Substitutions in a minibinder against a DUF971 domain-containing protein

The target was a DUF971 domain-containing protein from the Bacteroidota/Chlorobiota group.

Target sequence: MSMQPTKLDVFQSTQQLHIEWPDGKIHELPFFGLRKNCPCVVCRGGHEKMGQFELELFFVQPTGLMEELRMKSLKAVGRHAIRITWSDGHNDGMYRHEDLYEWGEYVGAKQG

Starting binder sequence: MNFSYEDFGEGHKEFMKLEILDVIKENGTTKPEEIRREILEDFKDFGKEEAEYYSELADYVLREVLQ

Nothing was measured in the lab, so every structure and outcome here is a computed prediction.

1. F46Y/Y54L was predicted to bind more weakly than the starting design, which remained the baseline. The binder's loop residue Phe46 had packed against the target's Val77, Arg83, Asp92 and Met94, but tyrosine kept only Arg83 and Asp92. In helix 3, Leu54 scarcely reached the target's Met94, where Tyr54 had rested. Both substitutions thus gave up hydrophobic packing, a likely cause of the loss.

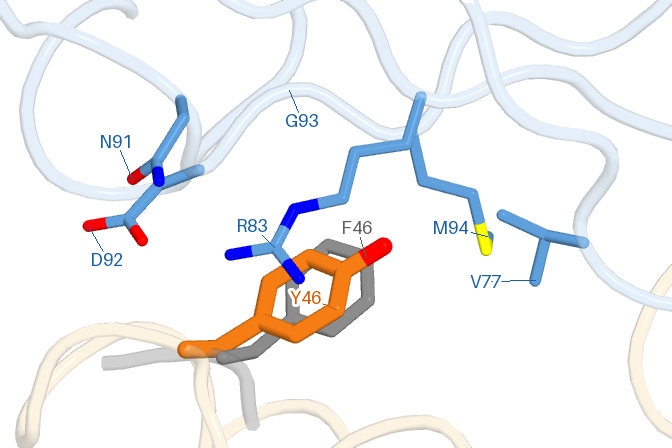
F46Y near the target's Val77, Arg83, Asp92 and Met94, with the old side chain gray, the new one orange and target residues blue. These views use one predicted model apiece and draw its polar contacts as dashes; the text counts only contacts that most of the models share.

2. K17R/E49L gave a predicted gain and became the baseline. Neither lysine nor arginine at position 17, in helix 1, held a steady target contact. In helix 3, Glu49 had grazed the target's Val41 and His47, while Leu49 grazed Val42. A nonpolar side chain may suit those valines better than a carboxylate, but such faint contacts explain little.

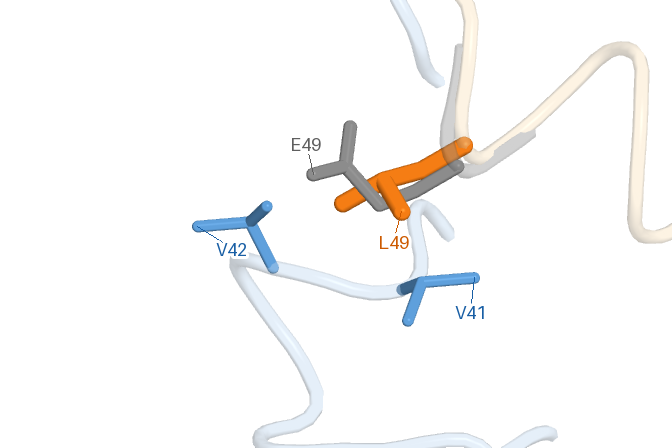
E49L beside the target's Val41 and Val42.

3. E26D/Y53L was expected to be a weaker binder and was dropped. Asp26, in helix 1, preserved the salt bridge to the target's Arg79. Tyr53, in helix 3, had lain against the target's Val41, His47 and Met50, which the smaller leucine only brushed. That lost packing was the most visible cost, although the shorter acid may also have mattered.

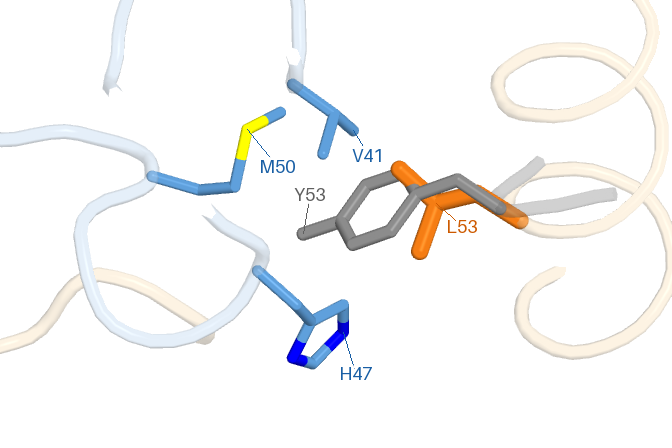
Y53L with the target's Val41, His47 and Met50.

4. E26D/Y53W also came out as a predicted loss, leaving the baseline unchanged. Asp26 again paired with the target's Arg79, and Trp53 retained the packing on Val41, His47 and Met50. The binder's Asp22 even added a salt bridge to Arg79, and its His12 met the target's Arg96. These contacts did not account for the result.

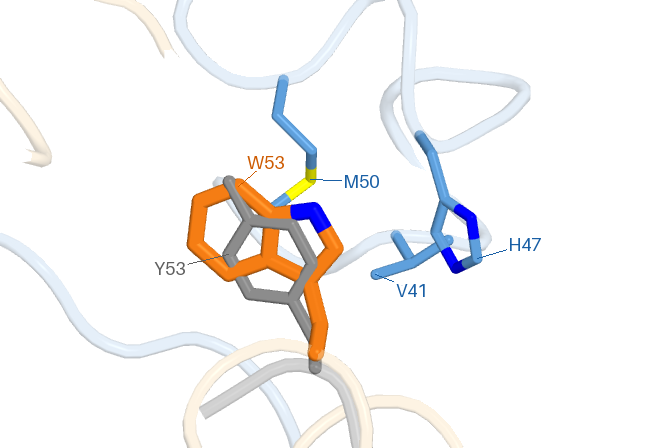
Y53W against the target's Val41, His47 and Met50.

5. G9S/D42L was predicted to bind more tightly, and both substitutions were carried forward. Gly9, in the loop before helix 1, had no steady partner, whereas serine lightly touched the target's Met50 and Gly51. In helix 2, Asp42 had only skimmed the target's Val77 and Gly78, and leucine settled onto Gly78. Glycine leaves backbone exposed for a nonpolar side chain to cover, which may have helped, though neither substitution was tested alone.

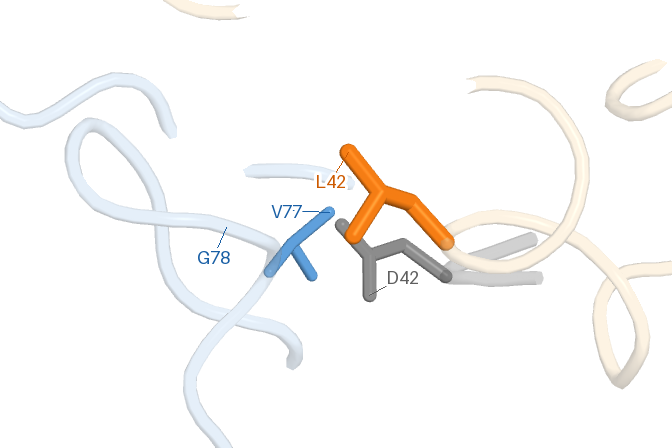
D42L next to the target's Val77 and Gly78.

6. G47Y/L49W brought a large predicted loss and was discarded. The binder's Gly47, in the loop before helix 3, had made a backbone hydrogen bond to the target's Asp92; tyrosine kept it and added packing on Asn91 and Asp92. Leu49, by now resting on the target's Val41, gave way to a tryptophan on Val42. The binder's Phe46 lost the target's Val77, and its Glu50 came near the like-charged Asp92. The added bulk may have unsettled this loop.

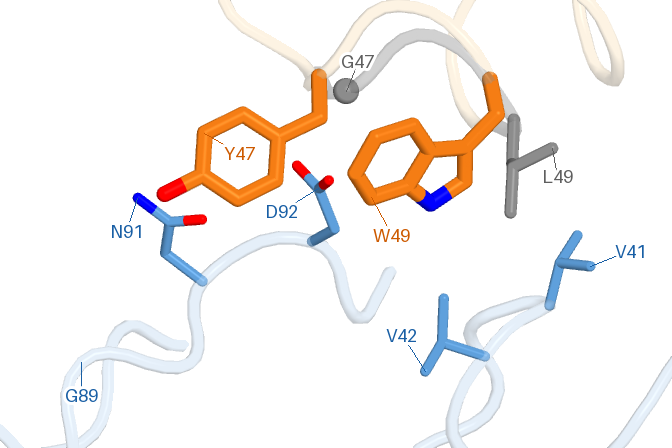
G47Y/L49W with the target's Val41, Val42, Asn91 and Asp92.

7. E50Y/Y54E was expected to be a much weaker binder, so the baseline stood. Glu50, in helix 3, had packed on the target's Cys40, Val41 and Asp92 and hydrogen-bonded to the Val41 backbone. Tyrosine abandoned all of this for the target's Met50 and Met94, and the binder's His12 lost Met50. Glu54 hardly touched Met94. The mutant had sacrificed both a polar anchor and a ring against methionine, and either could have been costly.

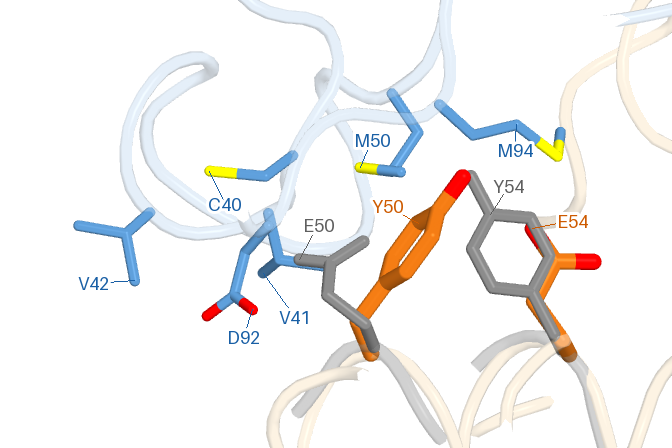
E50Y/Y54E near the target's Cys40, Val41, Met50, Asp92 and Met94.

8. D7N/G11Q was predicted to bind far more weakly and was not kept. Asp7 and Asn7, in the binder's opening loop, both made only glancing contact with the target's His47 and Glu48. Gly11, in helix 1, had formed a backbone hydrogen bond to the target's Arg96, which glutamine replaced with packing. A side chain here plausibly kept the arginine from reaching the backbone.

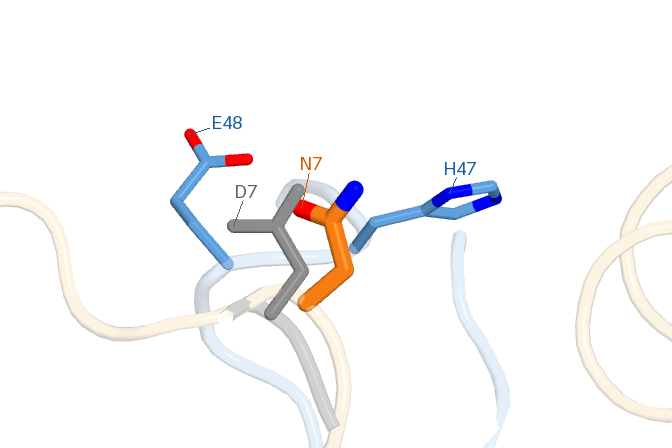
D7N beside the target's His47 and Glu48.

9. For E26A/Y53W the prediction was a loss, and the baseline held. Alanine removed the salt bridge to the target's Arg79. Trp53 packed on the target's Val41, His47 and Met50, whereas Tyr53 in this baseline engaged only the latter two. Tryptophan had now appeared in two losing mutants despite ample contact, but always alongside a change at position 26, so its own effect stayed uncertain.

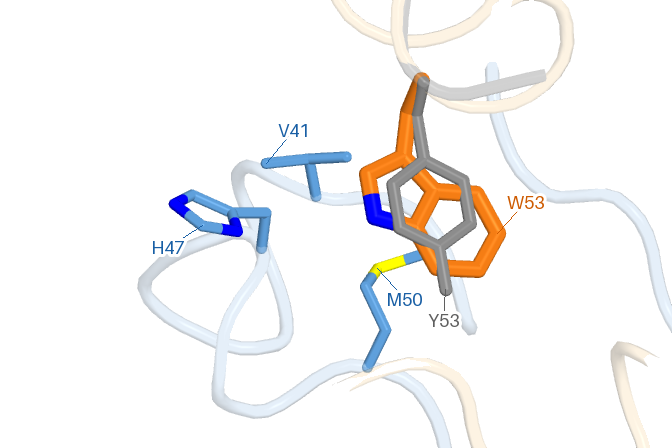
Y53W alongside the target's Val41, His47 and Met50.

10. E26K/L42M left predicted binding about the same and was not adopted. Lys26 had no steady target contact, so the bridge to Arg79 was gone again. Met42 kept leucine's packing on the target's Gly78 and extended it to Val77. Either the salt bridge was worth little, as is common for exposed ion pairs, or the methionine made up for it.

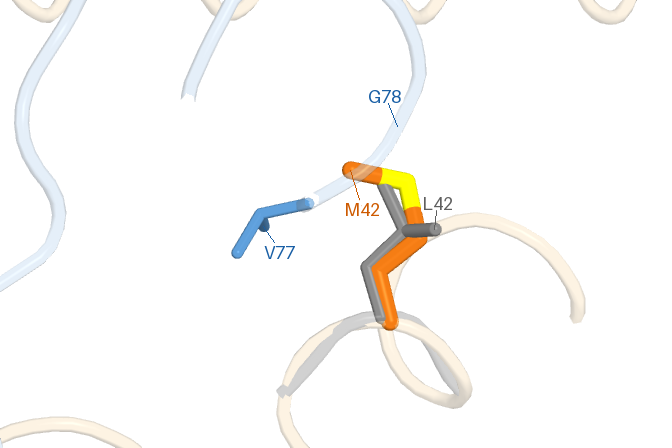
L42M by the target's Val77 and Gly78.

11. F43Y/F46Y was expected to be a weaker binder than the baseline and was set aside. Phe43, in helix 2, and Phe46 had both packed on the target's Val77, and neither tyrosine did, although both still reached Met94. The binder's Gly47 also lost its backbone hydrogen bond to the target's Asp92. As in the first mutant, an added hydroxyl seemed poorly suited to this nonpolar patch on the target's strands.

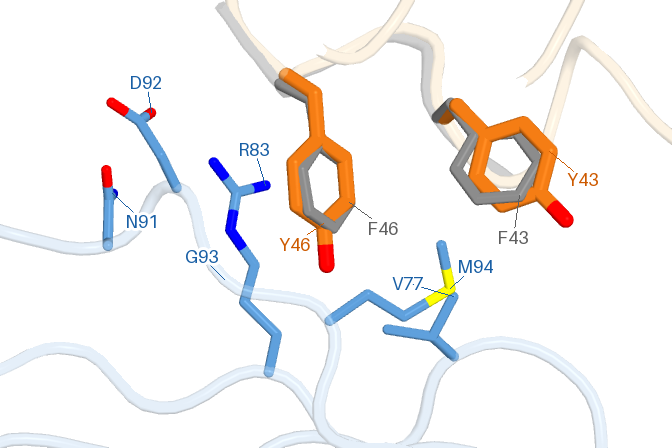
F43Y/F46Y over the target's Val77, Arg83, Asp92 and Met94.

12. A large predicted loss followed F43T/E50I, which was dropped. Thr43 made no steady contact where phenylalanine had covered the target's Val77 and Met94. Ile50 kept the packing on the target's Cys40, Val41 and Asp92, but its side chain could not hydrogen-bond to the Val41 backbone. The binder's His12 also left the target's Met50. The missing ring and the missing hydrogen bond were both plausible causes.

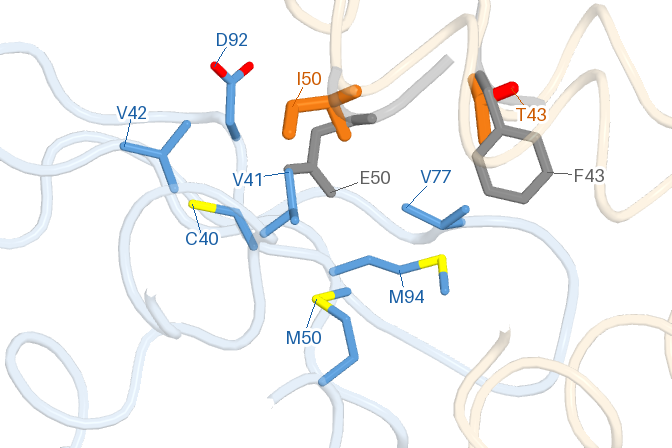
F43T/E50I with the target's Cys40, Val41, Val77, Asp92 and Met94.

13. L18F/E19H made no real difference to predicted binding, and the baseline was retained. In helix 1, Phe18 kept leucine's contact with the target's His80 and added Met1 and Ser2. Glu19 had packed on the target's Gly78 and His80 and hydrogen-bonded to the backbone of Arg79 and His80, while histidine only grazed Gly78 and His80. Gains and losses may have cancelled, or those hydrogen bonds may have contributed little.

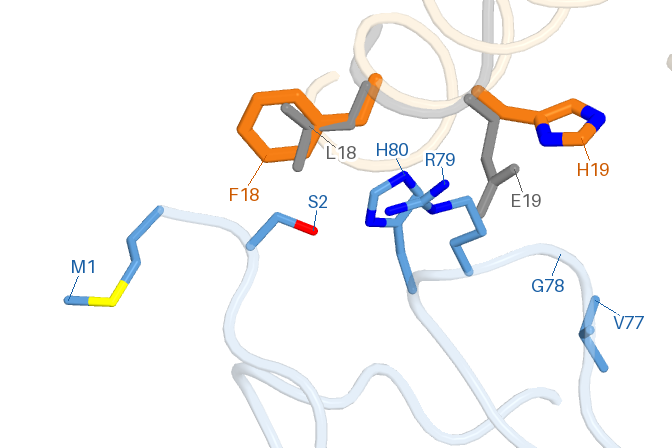
L18F/E19H near the target's Met1, Ser2, Gly78, Arg79 and His80.

14. G11A/D45P was predicted to bind much more weakly and was rejected. Ala11, like glutamine before it, packed on the target's Arg96 in place of glycine's backbone hydrogen bond, suggesting that even a methyl group interfered. Pro45, in the loop after helix 2, kept aspartate's backbone hydrogen bond to the target's Arg83 and added packing there. However, the binder's Phe43 lost the target's Met94, so the stiffer loop may have shared the blame.

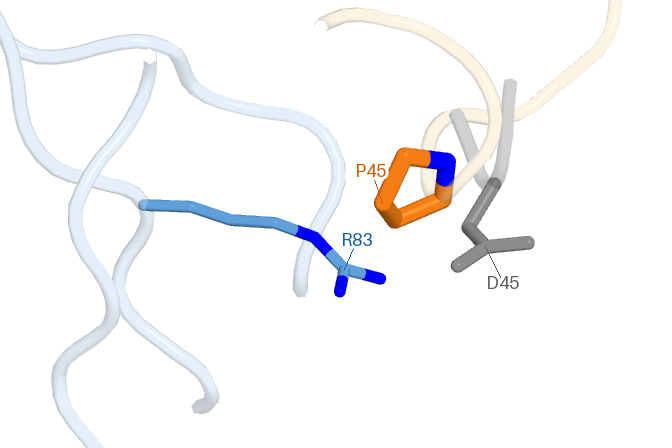
D45P against the target's Arg83.

15. E19A/E56Q was expected to be a stronger binder and became the new baseline. Ala19 barely met the target's His80, giving up glutamate's packing and its hydrogen bonds to the target's backbone. Position 56, in helix 3, had no steady contact before or after. Elsewhere, the binder's Phe3 gained the target's Val41 and Phe15 gained Val77, while His12 lost Met50 and Tyr53 lost His47. Removing a charged side chain from the interface may have eased this resettling, but the contacts gave no clear explanation.

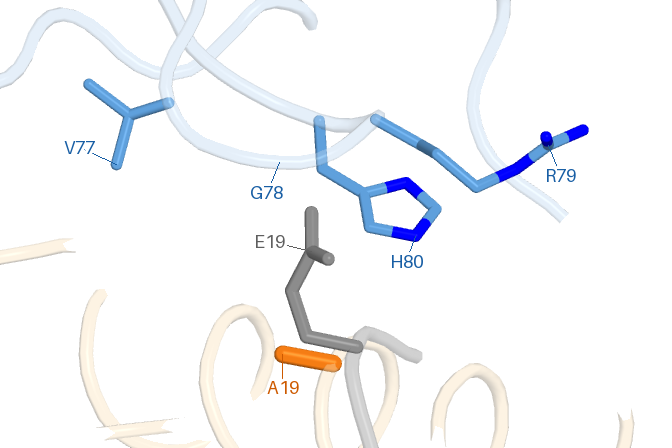
E19A with the target's Val77, Gly78, Arg79 and His80.

16. E50R/Y54F produced a large predicted loss and was not carried forward. Phe54 packed on the target's Met94 as tyrosine had. Glu50 now sat close to the target's like-charged Asp92, so arginine might have seemed a better partner. Yet Arg50 merely packed on Asp92, losing Cys40, Val41 and the hydrogen bond to the Val41 backbone. The binder's Phe3, Asp7 and Phe43 also lost contacts. Every replacement for Glu50 had broken that hydrogen bond, which pointed to it as an anchor.

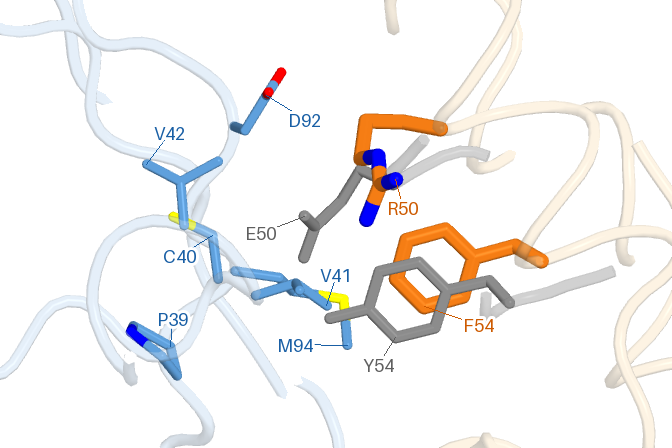
E50R/Y54F near the target's Cys40, Val41, Asp92 and Met94.

The best design was mutant 15, which carried G9S/K17R/E19A/D42L/E49L/E56Q. It was predicted to bind far more tightly than the starting design, and its interface was modelled with confidence.

Final binder sequence: MNFSYEDFSEGHKEFMRLAILDVIKENGTTKPEEIRREILELFKDFGKLEAEYYSQLADYVLREVLQ

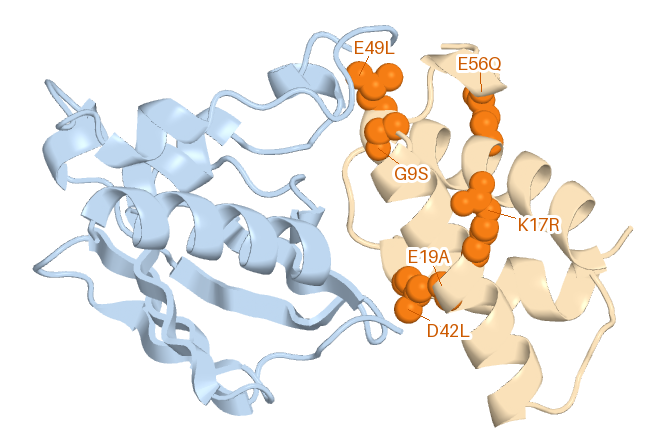
The whole final complex, with the target pale blue, the binder pale orange and side chains that differ from the start as orange spheres.

Because substitutions came in pairs, preferences at single positions remained inferences. The predictions favored aromatic cover for the target's Val77 and Met94, supplied by the binder's Phe15, Phe43 and Phe46, with Tyr54 also on Met94. They favored glutamate at binder position 50 to reach the target's Val41 backbone, even beside Asp92, and Tyr53 against Val41 and Met50. Glycine was preferred at binder positions 11 and 47, where the backbone bonded to the target's Arg96 and Asp92, and Asp45 linked to the target's Lys75 and Arg83.

Around that core, the predicted gains came with nonpolar residues replacing acids at binder positions 19, 42 and 49, while Glu26's salt bridge appeared negotiable. The predictions argued against adding hydroxyls at 43 and 46, shrinking the rings at 43, 53 or 54, placing tryptophan at 49 or 53, giving either glycine a side chain, or replacing Glu50.